# Designing a helical minibinder against a proteasome assembly chaperone

The surface covered by this binder was built mainly from two target helices and the loops beside them, with leucines and a phenylalanine lying among charged and polar side chains. The target was a proteasome assembly chaperone family protein from the TACK group, possibly just one domain of it, and the 63-residue binder met it with helices 1 and 3. All structures and outcomes here were computed, and none was checked by experiment.

Target sequence: MALFERIEPNVDARGSTAVFGIYGWGSVGKICLSLLIDLLHAKKVGECSTPALPSVLISQGDGFGRMPTIEYYLSEKHVPKILAITGDTIANQFDARQFYSTIEHVVSVAKRLGAAQLIAIDGTIGSEMEKIKVFASRPSLARKAAVYGATILEKKVVRGYVGVMVGLARICGLDSIGVVVPCENPELSQRAGLAAFKYLISYLDIKRQPE

Starting binder: MSQSEVLAQLKKLVRLLREFLESRPDGSSDFSIQEFLDFVKEQDKVDSEIIEQFLDVVKEMNK

Structure prediction before any mutation:
């Protein structure tokens, strides 16, 4: 349940690939999404505030303070369009129902804006030597996702927002891929964040693009 | 180095990569890793370990 939502009027993300990542294991999702947004010059098209967000204010250093949010960024320059979604949410810090409903809201916004598929990305506990692992809302999509330098995740329970998001997207009829990057440091892994970013560049076929 | 400092350096490298790609006269994605490194060295300092880890991203963009 979102407390506040502001999406710009006339946002058109039809046919897009939505990509979601927040602070989680190794900060991988946040690193990866922040870099993607910068690489693409993606424009902010919306935000929401939910009970799952930290109870803090973020000082910008110039005297401005902002509330933490989940933010939506659109790049229209690439085919398909890319809807990058990230924010200040810290996985596992809130009531499980509120966390679950927050992820459900993100999926519903992505679908409402016209996303054709959704990719959720996080780090996971594991060795520095392990490859990126993927799973999906259907087996053929998982096989496709694995071609880009990943292996299909072994049979296991997937914890955290990636598993919830892929499951909820499937229920909503939205194709979805989960991407988890093994890393040892739960707080910060620049290597794993960059591995996730590299994976996205390959999967999304991001190359030099017209301005 | 803190989360925010690491992210700031990575964002700087992404900005430099974008600027480098935009500066190429024929729009070609074919460039050497050394050309990118030379471009970065003309700019502000970035931690050398972070640059080395970032090179895999540059290689992927160059494919």

Each design added substitutions to the best binder so far, the incumbent, and was compared with it.

## 1. Q53M

Binder Q53, on helix 3, lay against target Q190 and hydrogen bonded to it. With methionine there, predicted binding was essentially unchanged, so the starting binder stayed. M53 lost the hydrogen bond but rested on target Q190 and R191. Either the bond was worth little or the added packing made up for it.

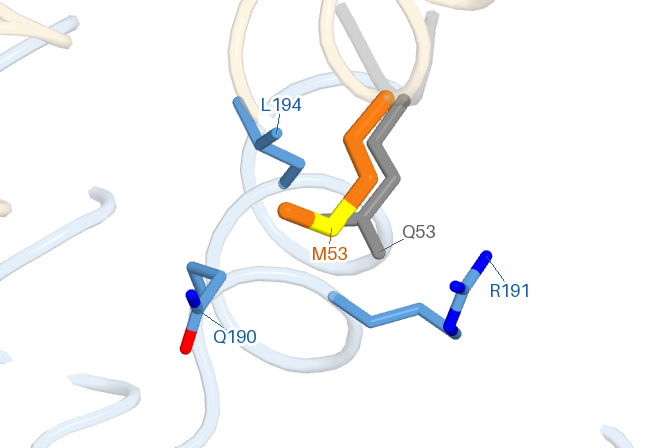
Q53M near target Q190, R191 and L194, with the old side chain gray, the new one orange and target residues blue. Each close-up shows one of several predicted models, with close polar atoms joined by dashes; only those that persist from model to model count as bonds in the text.

## 2. E49P + I50M

Both binder residues sat on helix 3 and only grazed target Q190. The design came out level in the prediction and was not kept. P49 had no stable contact, while M50 settled against Q190. This edge of the interface seemed tolerant, even of a proline.

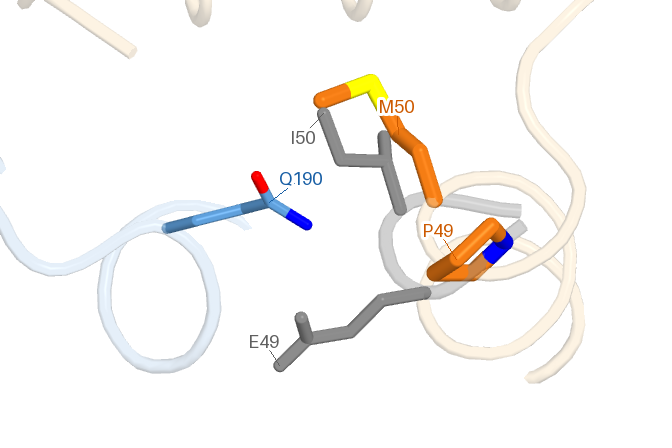
E49P and I50M beside target Q190.

## 3. K11R + E22Q

On binder helix 1, K11 leaned on target D38 and formed a salt bridge with it, while E22 sat close to the like-charged target E211. Predicted binding was stronger, and this design became the incumbent.

R11 kept the salt bridge and packed against target S34 and L35. Q22 made no lasting contact. Arginine's broad, flat guanidinium group may have covered the target helix better, and glutamine removed a likely repulsion, but their shares of the gain could not be separated.

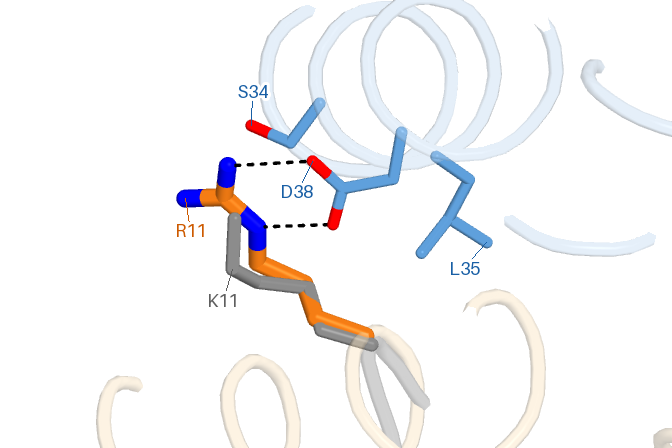
K11R with target S34, L35 and D38.

## 4. L7F + D56F

Binder L7, on helix 1, rested on target I31, and D56, on helix 3, just brushed target K198. The design fell far behind in the prediction and was dropped. It had no reliable pose from which to read contacts. A rigid ring may have been too bulky beside I31, though replacing a charged, peripheral aspartate with phenylalanine could also have been responsible.

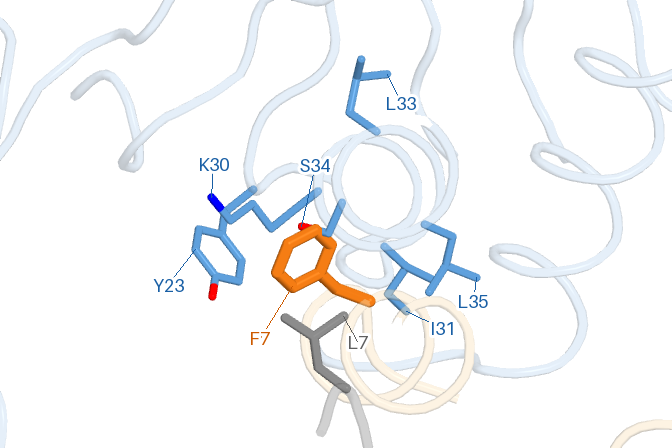
L7F, with the variant laid onto the earlier pose, near target Y23, I31, S34 and L35.

## 5. V14F + Q53A

Binder V14, on helix 1, nestled among target L35, D38, L39 and F197, while Q53 hydrogen bonded to target Q190. Predicted binding was much weaker, and the incumbent stood.

F14 retained only F197, and A53 touched target L194. Binder Q9 gained a hydrogen bond to Q190, but binder Q3 and R18 lost theirs to the backbone of target E187 and D38. The ring plausibly pushed helix 1 out of its seat, although Q53A may have contributed.

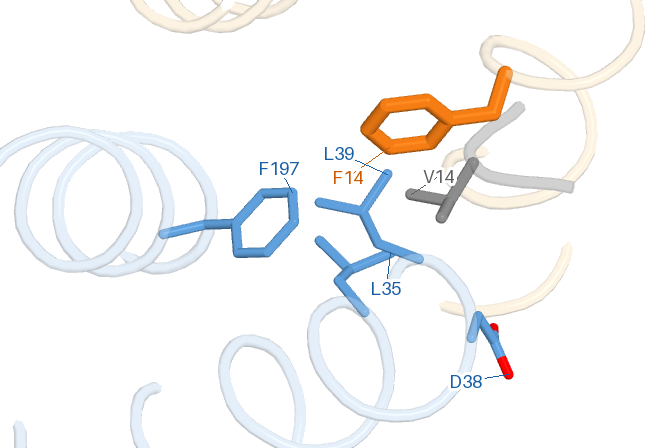
V14F among target L35, D38, L39 and F197.

## 6. F54L + K63H

Binder F54, on helix 3, had packed against target L194, and the terminal K63 hardly reached target K207. This design was greatly inferior by the score and was discarded. No dependable binding arrangement emerged. Since K63 did so little, losing the large ring seemed the likelier cause, perhaps by loosening the binder's own core as well, but neither substitution was tested alone.

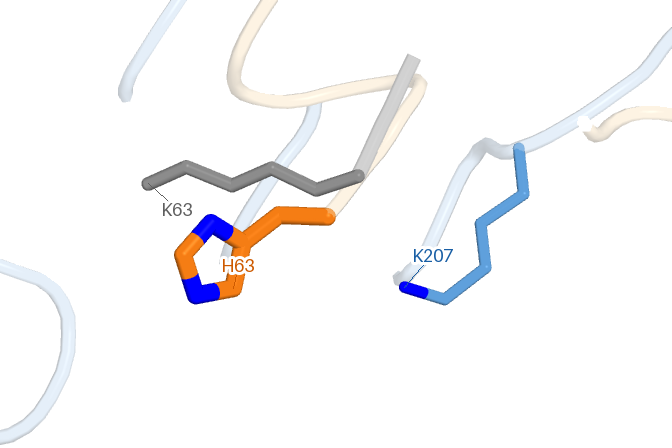
K63H near target K207.

## 7. V14M + P25R

Binder V14 occupied the site lined by target L35, D38, L39 and F197, whereas loop residue P25 had no regular target contact. Predicted binding was reduced, so neither substitution was kept.

M14 touched the same residues as valine, and R25 found no partner. Binder R18 gained contact with L39, while binder L10 came away from L35. As with phenylalanine, a larger side chain may have propped the helix up, though losing proline could also have altered the loop.

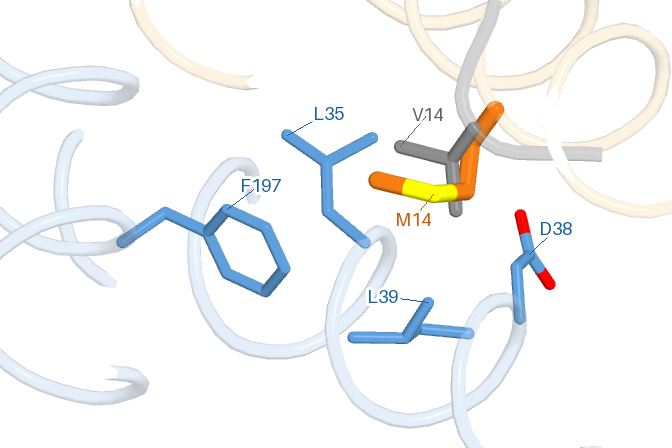
V14M surrounded by target L35, D38, L39 and F197.

## 8. S2E + E60R

Binder S2, near the N-terminus, skimmed target L188, and E60, on helix 3, lay along target K198 and I201. Predicted binding dropped sharply, leaving the incumbent in place. The model could not position this binder with confidence. Arginine would have brought positive charge next to K198, a plausible penalty, while E2 might have been repelled by target E187.

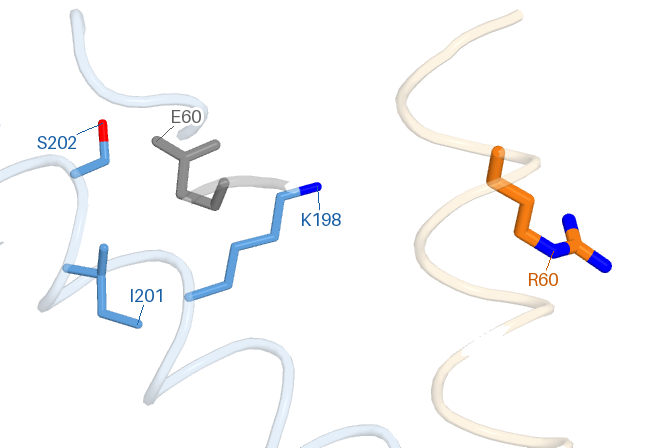
E60R, with the variant laid onto the earlier pose, beside target K198, I201 and S202.

## 9. S2K + V57G

Binder S2 had only its marginal contact with target L188, while V57, on helix 3, pressed on target F197. The design came out far behind in the prediction and was set aside. Its placement was too uncertain to interpret. Glycine removes hydrophobic packing and destabilizes helices, which made V57G the natural suspect. Still, both designs that replaced S2 fared badly, so that position could not be cleared.

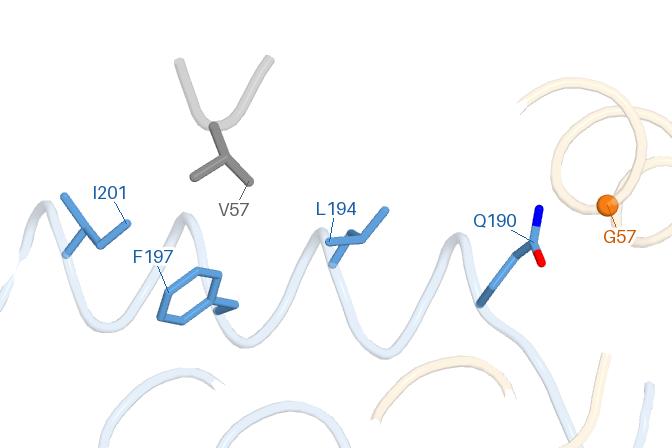
V57G, with the variant laid onto the earlier pose, near target Q190, L194, F197 and I201.

## 10. M1I + R11H

Binder M1 lightly touched target L188, and R11 covered target S34 and L35 while ion pairing with D38. Predicted binding was far weaker, and R11 stayed.

I1 remained marginal. H11 touched S34, L35 and D38, but offered D38 a hydrogen bond in place of the salt bridge. Histidine is shorter and mostly neutral, so lost charge probably mattered, even though binder R18 picked up a salt bridge to D38. The contacts did not fully explain so large a drop.

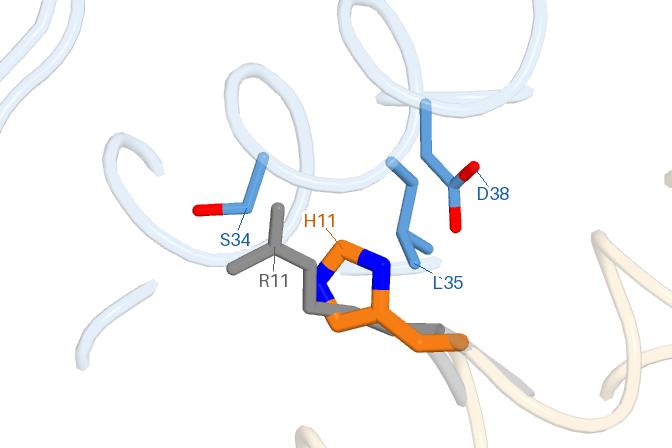
R11H against target S34, L35 and D38.

## 11. L10I + R11Y

On helix 1, binder L10 spanned target L35 and L194, next to the salt bridge between binder R11 and target D38. The design was inferior by the score and was not adopted.

The binder took a different pose, with I10 on target K30 and I31 and Y11 lacking any stable contact. Losing the charged anchor, changing the leucine's shape, or both may have let it shift.

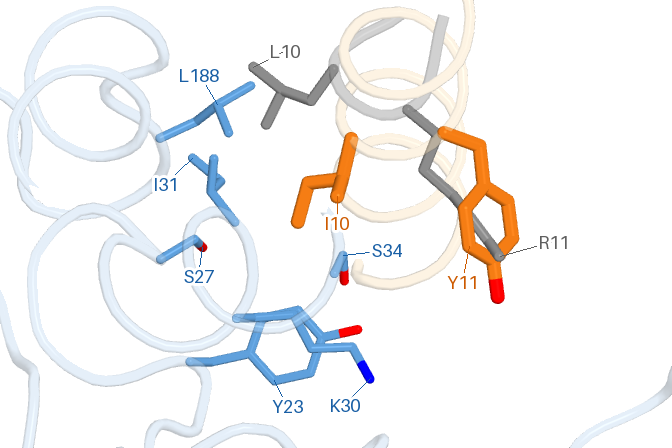
L10I and R11Y, with the old binder laid onto the new pose, near target K30, I31, S34 and L188.

## 12. R18G + R24T

Binder R18, on helix 1, hydrogen bonded to the backbone of target D38 and lay against target H41. Loop residue R24 had no consistent partner. Predicted binding was weaker, and the incumbent held.

G18 lost those contacts, and binder V6 left target Q190. Near target R208, binder L21 gained packing and T24 made a glancing contact. These apparently could not offset the missing arginine and a more flexible helix, although R18G was not isolated.

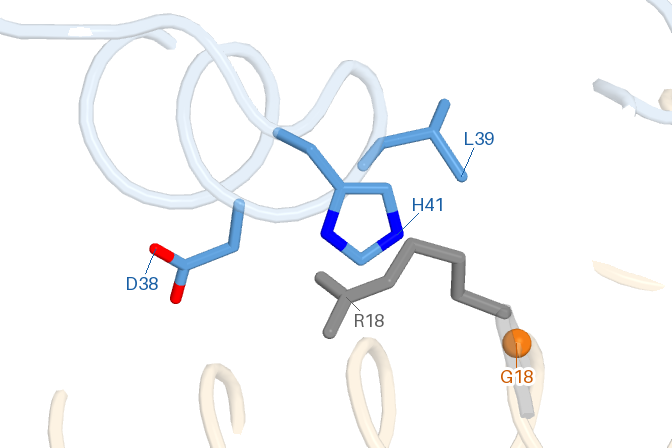
R18G beside target D38, L39 and H41.

## 13. V14T

Binder V14 was still enclosed by target L35, D38, L39 and F197. With threonine, predicted binding improved, giving a new incumbent.

T14 kept the same neighbors, while binder R15 gained packing on D38 and binder R18 on L39. Threonine has nearly valine's shape, with a hydroxyl replacing one methyl group. That may have suited a tight site with a polar rim, though no new hydrogen bond from T14 appeared. This reading also fitted the poorer predictions with bulkier methionine and phenylalanine.

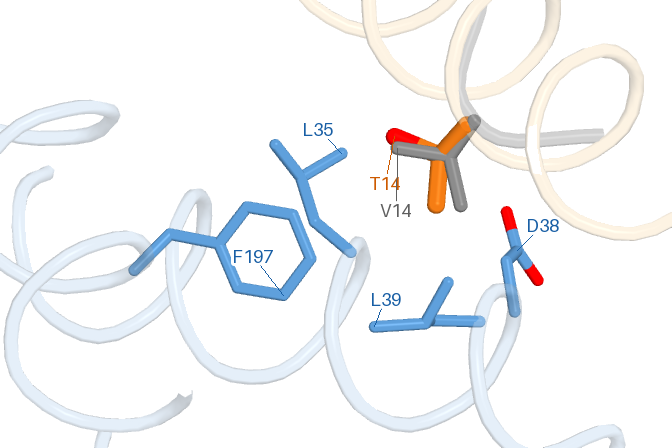
V14T among target L35, D38, L39 and F197.

## 14. R15E

Binder R15, on helix 1, lay against target D38 and made a salt bridge with it. The charge reversal came out behind in the prediction, so arginine was retained. E15 put a negative charge near D38, most likely turning attraction into repulsion. A new backbone hydrogen bond between binder K63 and target K207 did not compensate.

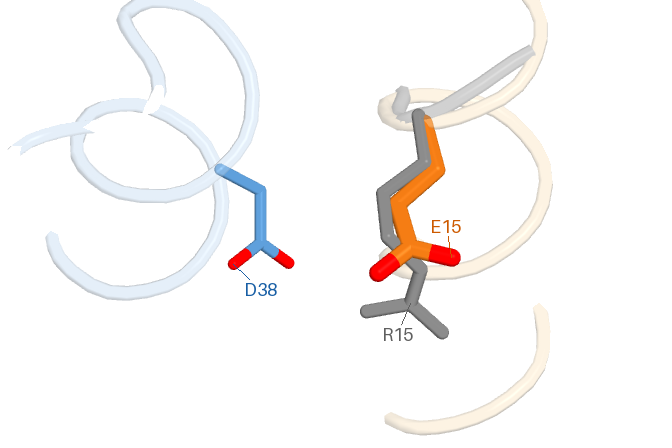
R15E next to target D38.

## 15. R24K

Binder R24 sat in a loop without a persistent target contact. Lysine left predicted binding about the same, and the incumbent remained. K24 packed against target R208, but this peripheral contact between like-charged residues apparently added little.

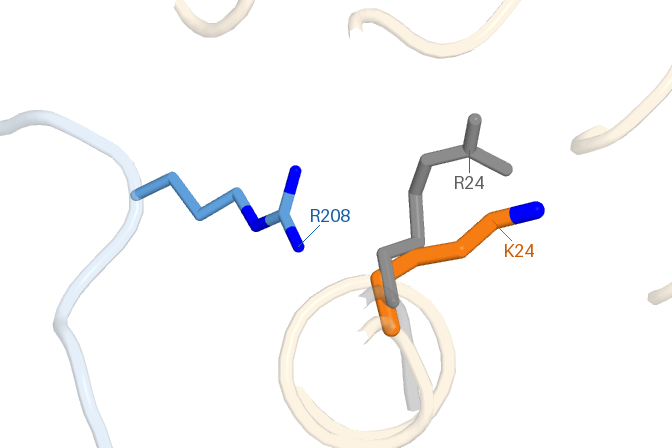
R24K near target R208.

## What the predictions favored

The best binder was design 13, which carried K11R + V14T + E22Q. Its interface was modelled with confidence, and its predicted binding was stronger than that of the starting binder.

Best binder: MSQSEVLAQLRKLTRLLREFLQSRPDGSSDFSIQEFLDFVKEQDKVDSEIIEQFLDVVKEMNK

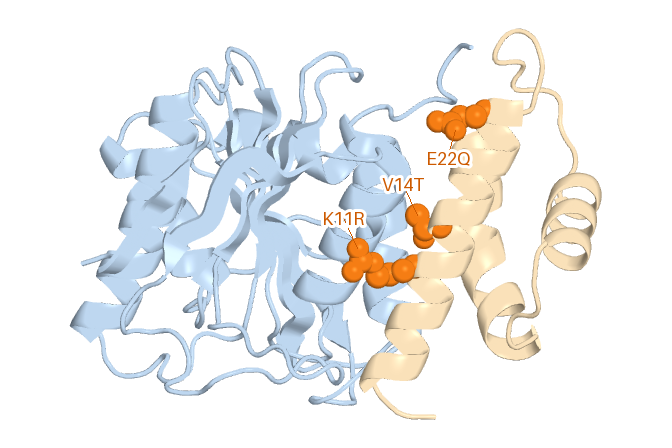
The whole final complex, with the target pale blue, the binder pale orange and side chains that differ from the start as orange spheres.

The predictions favored positive charge around target D38, with binder R11 and R15 forming salt bridges and R18 bonding to its backbone. Binder position 14 did best with a compact, branched side chain, threonine above valine. The hydrophobic contacts came from binder L7 on target I31, L10 on L35 and L194, V57 on L194 and F197, and M61 on I201 and I206. Binder Q3 hydrogen bonded to target S27 and the E187 backbone, and E60 lay along target K198. Binder positions 24, 49, 50 and 53 tolerated some change without gain.

The clearest thing to avoid was an acid at binder position 15. On the evidence of paired substitutions, the predictions also disfavored bulk at 7 or 14, loss of positive charge at 11, a smaller residue at 54, glycine at 18 or 57, and arginine at 60.